# Shaping a minibinder against a thiol reductase

The target is gamma-interferon-inducible lysosomal thiol reductase from Galerucinae.

Target sequence: MKGKAINFLVLFSCLWLSEQAQVKVSVYYEVLCPDSIDFISNQFHPTYKDLKDYIDVEFIPYGHASETNITGQWAFTCQHGPAECFGNAFHSCVLALNSDKIKTENFVYCSMSSSDPASLQIIEQCLDKADLVWKTIKNCYFSNEYVKYLIQNGEKTRAAENTSFIPTIVLNDKFSQENQDDALSDFRKLICKTLNYEPKECKEEGIKLILA

Starting design: QLSQKEIAELVLEAFKKSKDPKDPQKFFESEEFKKLAKKLKLKEVQFAGMPGDDGNPPIFIQPPDN

A model of the two together, with the target as the first chain:
Amino acid sequence: MKGKAINFLVLFSCLWLSEQAQVKVSVYYEVLCPDSIDFISNQFHPTYKDLKDYIDVEFIPYGHASETNITGQWAFTCQHGPAECFGNAFHSCVLALNSDKIKTENFVYCSMSSSDPASLQIIEQCLDKADLVWKTIKNCYFSNEYVKYLIQNGEKTRAAENTSFIPTIVLNDKFSQENQDDALSDFRKLICKTLNYEPKECKEEGIKLILA
Amino acid sequence: QLSQKEIAELVLEAFKKSKDPKDPQKFFESEEFKKLAKKLKLKEVQFAGMPGDDGNPPIFIQPPDN
Repeated sequence: MKGKAINFLVLFSCLWLSEQAQVKVSVYYEVLCPDSIDFISNQFHPTYKDLKDYIDVEFIPYGHASETNITGQWAFTCQHGPAECFGNAFHSCVLALNSDKIKTENFVYCSMSSSDPASLQIIEQCLDKADLVWKTIKNCYFSNEYVKYLIQNGEKTRAAENTSFIPTIVLNDKFSQENQDDALSDFRKLICKTLNYEPKECKEEGIKLILA
Repeated sequence: QLSQKEIAELVLEAFKKSKDPKDPQKFFESEEFKKLAKKLKLKEVQFAGMPGDDGNPPIFIQPPDN
């Protein structure tokens, strides 16, 4: 009896010692949304480069899209046109079929910071740069496998507390308008504040404020 | 006014009831579709990917601005 309790405490202690403070960050976006492009390119990625060990990212491409089915056929509406649906579908395939958060974030950044996030050629180039397999993602789209992933992202977006503005940024599965506003203005500061400025990368943020 | 979902449903229904329900290109070129697109103020529609279980591919739509 005591030996099993000791083993559970040791396992729990080992999990505690291996755990570091992390913030789950959910980003609800649209591939051709200018505000989504700006946030991912200029706020999220620069922060993630330095603080990736403290961020568990979830990307949800859908935004204000909609879907419907009549007698087995799907239709999707996208605010920025069919090219946005195409981009959201490809991003959904990448995110669903690849569990490496570093590689998938590099892909999302490469695509969203490019001249055309929905370009098939740019998507292929970004997959190669991220060390992801183009053929797998190509097949996901052209087999219609993408439909289920896009619908799942629609379900996640509808289940979110508040996605009235795209992009929507949610920390630890809890929406607040204060966090949303802070994320869009200075995402690095928001993450560091949430971590009580404990990471060494957040001490550099404090030094920048003094010098400004 | 019609929601984005209702607009998509009207486009799907029109395609399925068209003279060529297995030929998306003929439907998009038809006077039936042009009339519907004008009425709904559609900006763009494309078929996307491979035919599904019913023999038709998914559709991507840009609805009108609000």

The binder has 66 residues. Its first helix lies against target T68, I70 and Q73, while its second strand pairs with the target strand from W74 to C78. Binder F60 sits among target F76, P82, C85, F86, Y141 and Y146, and the preceding loop reaches target N144 and Y146.

All structures and outcomes here come from computation, not experiment. Each trial mutates the working design, the best so far, and is compared with it.

## Trial 1: A8L

Binder A8, in the first helix, only grazes target T68, A75 and T77. With leucine, predicted affinity is lower. L8 packs against target S66, E67, T68 and T77, but hydrogen bonds to target T68 and Q73 disappear elsewhere. A branched, greasy side chain may suit this polar patch poorly.

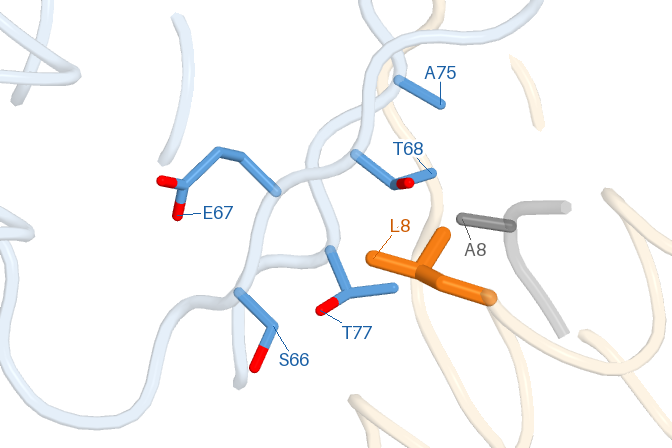
A8L beside target S66, E67, T68, A75 and T77, with the old side chain gray, the new one orange and target residues blue. In every panel, a dashed line is a polar contact in that particular model; the text counts only contacts that most of the models share.

## Trial 2: A48P

In the binder's loop, A48 hydrogen-bonds through its backbone to target Y146. Proline ranks far lower. The bond vanishes, P48 just brushes target Y141, and binder K16 loses its contacts. The loop probably cannot accommodate a bulkier, more constrained residue here.

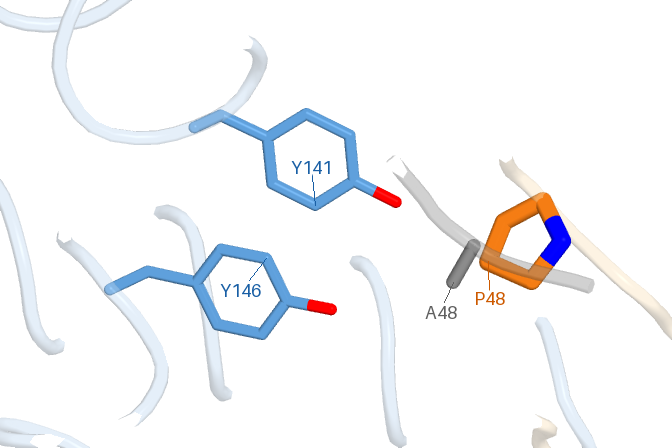
A48P with target Y141 and Y146.

## Trial 3: M50E

Loop residue M50 makes a backbone hydrogen bond to target N144. Glutamate is predicted to be helpful and enters the working design. E50 keeps that bond, and binder Q62 gains contact with target H80. A charged side chain may suit an exposed loop, though the contacts give no clear explanation.

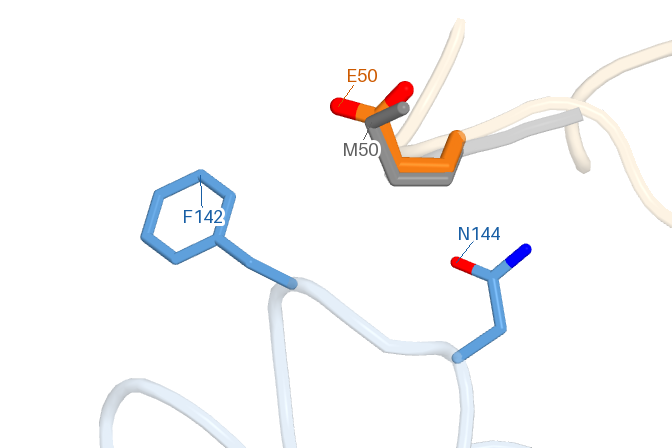
M50E with target F142 and N144.

## Trial 4: D54E

Binder D54, further along the loop, rests against target Q73. Predicted affinity is higher with glutamate, which is kept. E54 has no lasting target contact. Binder K5 gains a bond to the target E67 backbone and L12 reaches target N69 and W74, while bonds to target T68 and N144 are lost. Any benefit seems indirect.

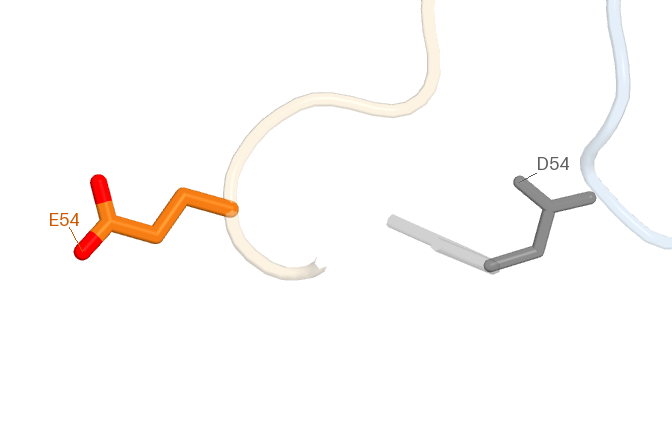
D54E, with the old binder laid onto the new pose and no target residue close enough to draw.

## Trial 5: Q62V

On the binder's second strand, Q62 hydrogen-bonds to the target Q79 backbone and touches G81. The mutation is predicted to be very harmful. V62 contacts target G81 and P82 but cannot form that bond. This site likely prefers a long, polar side chain to a hydrophobic one.

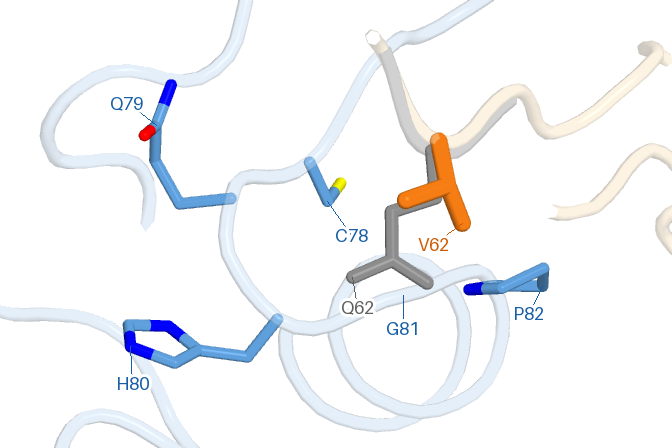
Q62V with target C78, Q79, H80, G81 and P82.

## Trial 6: K5Y, E9D and Q46N

In the helix, K5 bonds to the target E67 backbone and E9 lies against target T68 and I70. On the first strand, Q46 touches target P82. The combination ranks much lower. Y5 trades its bond for packing against target S66 and E67, D9 bonds to T68 but leaves I70, and N46 stays on P82. The lost helix contacts may matter, but no single mutation can be blamed.

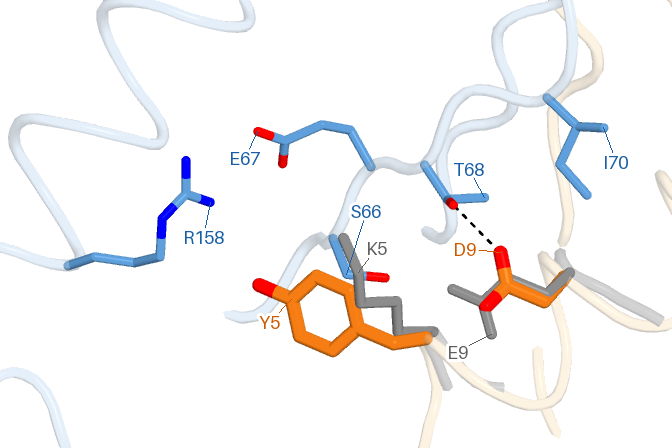
K5Y and E9D with target S66, E67, T68, I70 and R158.

## Trial 7: A48V

The backbone of binder A48 now bonds to target Y141. With valine, predicted affinity is far lower. V48 holds no persistent contact. Like proline, valine adds bulk and restricts the backbone, which probably keeps the loop from the target's tyrosines.

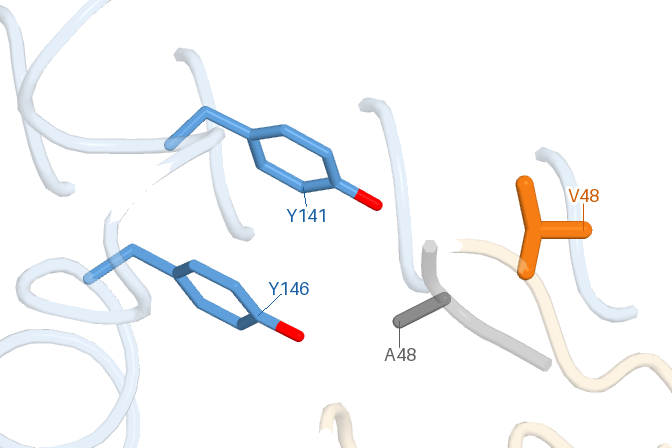
A48V with target Y141 and Y146.

## Trial 8: A48G, G52D and D53E

Of these binder loop residues, A48 bonds to target Y141, while G52 and D53 make no stable contact. The trio ranks higher, and all three are carried forward. The G48 backbone bonds to both target Y141 and Y146, and binder E50 regains its bond to target N144. D52 grazes target G72, and E53 stays free. Glycine's small size and flexibility plausibly let the loop settle closer, but its contribution is not isolated.

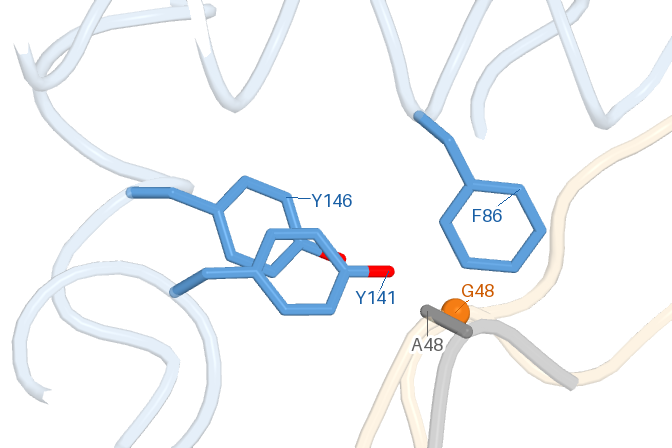
A48G with target F86, Y141 and Y146.

## Trial 9: A8Q

Binder A8 now packs against target T68. Glutamine ranks about the same, so alanine stays. Q8 hydrogen-bonds to target S66, T68 and T77, while binder Q62 loses its bond to target Q79. The patch seems to tolerate a polar side chain better than leucine, but extra bonds need not bring a gain.

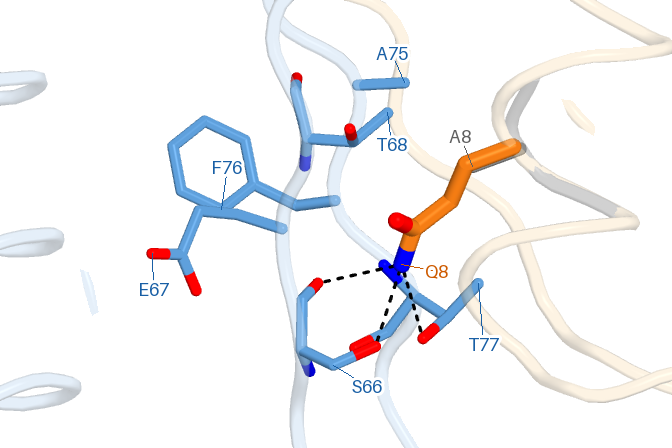
A8Q with target S66, E67, T68, A75, F76 and T77.

## Trial 10: L12T, I59L and Q62L

Helix residue L12 covers target T68, I70, Q73 and A75. Strand residue I59 pairs with target W74 and F76 and touches A75, while binder Q62 bonds to target Q79. Together the mutations are predicted to be severely harmful. T12 reaches only Q73, L59 preserves the pairing, and L62 loses the bond. Reduced packing at 12 and another hydrophobic residue at 62 are plausible causes, though inseparable here.

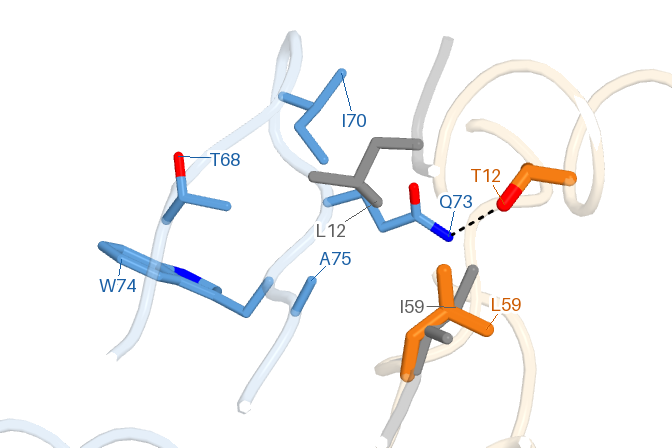
I59L and L12T with target T68, I70, Q73, W74 and A75.

## Trial 11: A8Q, L12K and E50K

Binder A8 touches target T68, L12 covers the patch around target I70, and the E50 backbone bonds to target N144. This variant ranks far lower and cannot be placed reliably on the target. Since A8Q alone is predicted to be harmless, suspicion falls on the lysines, one possibly burying a charge and the other reversing one.

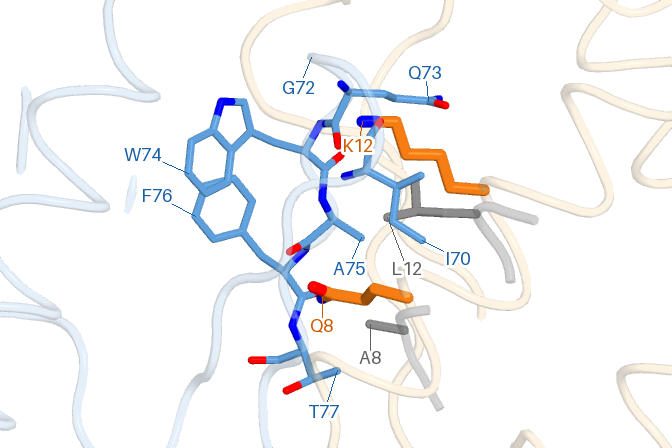
L12K and A8Q, laid onto the earlier design's pose, with target I70, Q73, W74, A75 and T77.

## Trial 12: Q46K

Binder strand residue Q46 leans on target P82. Predicted affinity is essentially unchanged with lysine, and glutamine remains. K46 makes the same contact, probably because either side chain offers a carbon stem to the proline ring.

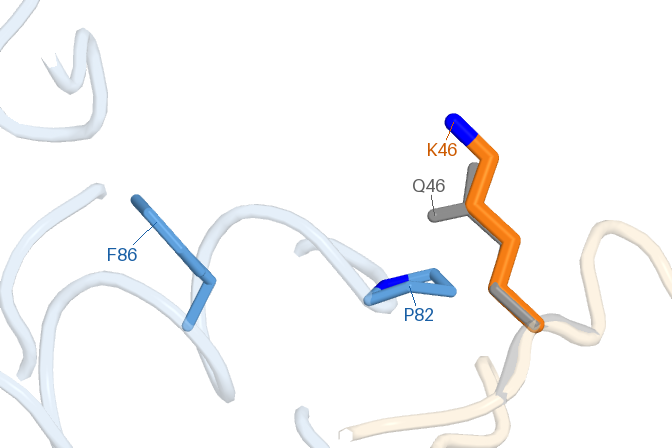
Q46K with target P82 and F86.

## Trial 13: E9Q

Helix residue E9 contacts target T68 and I70. Glutamine is predicted to be harmless but no improvement, so it is not kept. Q9 touches only I70, suggesting that the charge is dispensable. Binder Q62 again loses its bond to target Q79, so that bond alone may not explain the Q62V result.

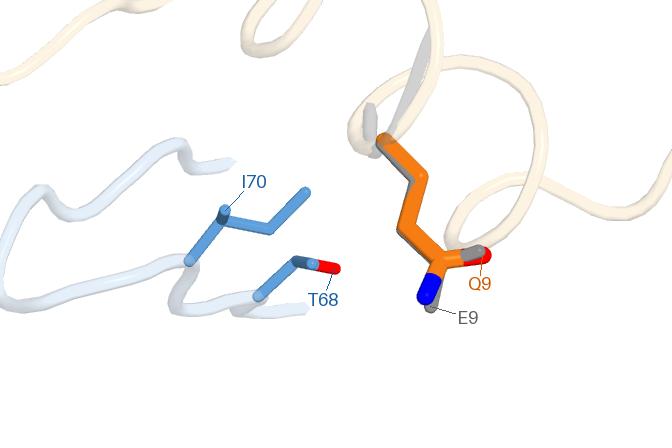
E9Q with target T68 and I70.

## Trial 14: P57A

Just before the binder's second strand, P57 bonds through its backbone to target Q73. Alanine ranks lower. A57 keeps the bond, so the local contacts do not explain the drop. Proline's rigidity may prepare the strand for pairing.

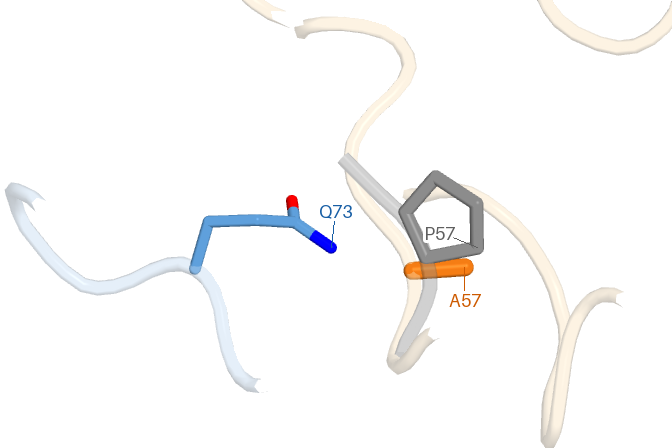
P57A with target Q73.

## Trial 15: E13F

In the helix, E13 rests on target I70. Phenylalanine leaves predicted affinity about level and is not adopted. F13 also touches only I70, so the ring apparently finds little more to cover.

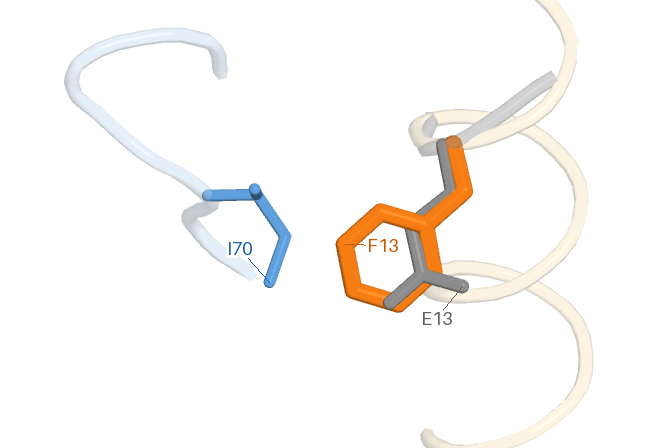
E13F with target I70.

## What this target wants

The best design comes from trial 8 and carries A48G, M50E, G52D, D53E and D54E. It ranks far higher than the start, with a confidently predicted interface.

Final design: QLSQKEIAELVLEAFKKSKDPKDPQKFFESEEFKKLAKKLKLKEVQFGGEPDEEGNPPIFIQPPDN

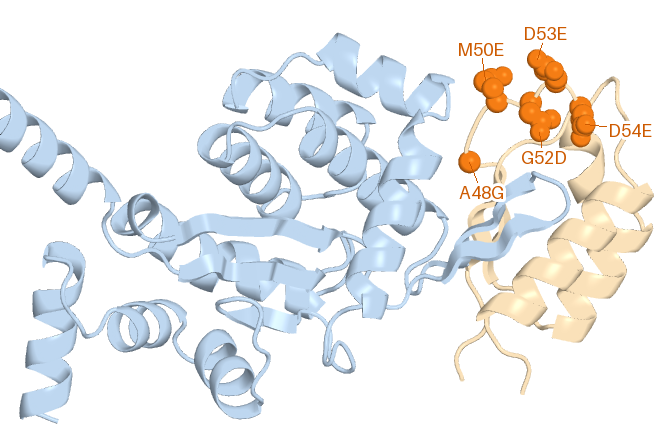
The final complex, with the target pale blue, the binder pale orange and side chains that differ from the start as orange spheres.

The predictions favor a binder whose I59 and I61 pair with the target strand, with aromatic F60 among target F76, P82, F86 and Y146. In the helix, hydrophobic L12 covers the patch around target I70, flanked by hydrogen bonds from binder Q4 and K16. Of these binder positions, only 12 and 59 are varied, and only in combinations.

They also favor a small residue at binder position 48, with its backbone near target Y141 and Y146, an acidic loop after it, proline at 57 and glutamine at 62. Binder positions 9, 13 and 46 tolerate some substitution, and position 8 accepts alanine or glutamine.

The predictions argue against leucine at 8, proline or valine at 48, and hydrophobic replacements at 62. Less certainly, they discourage polar or charged residues at 12.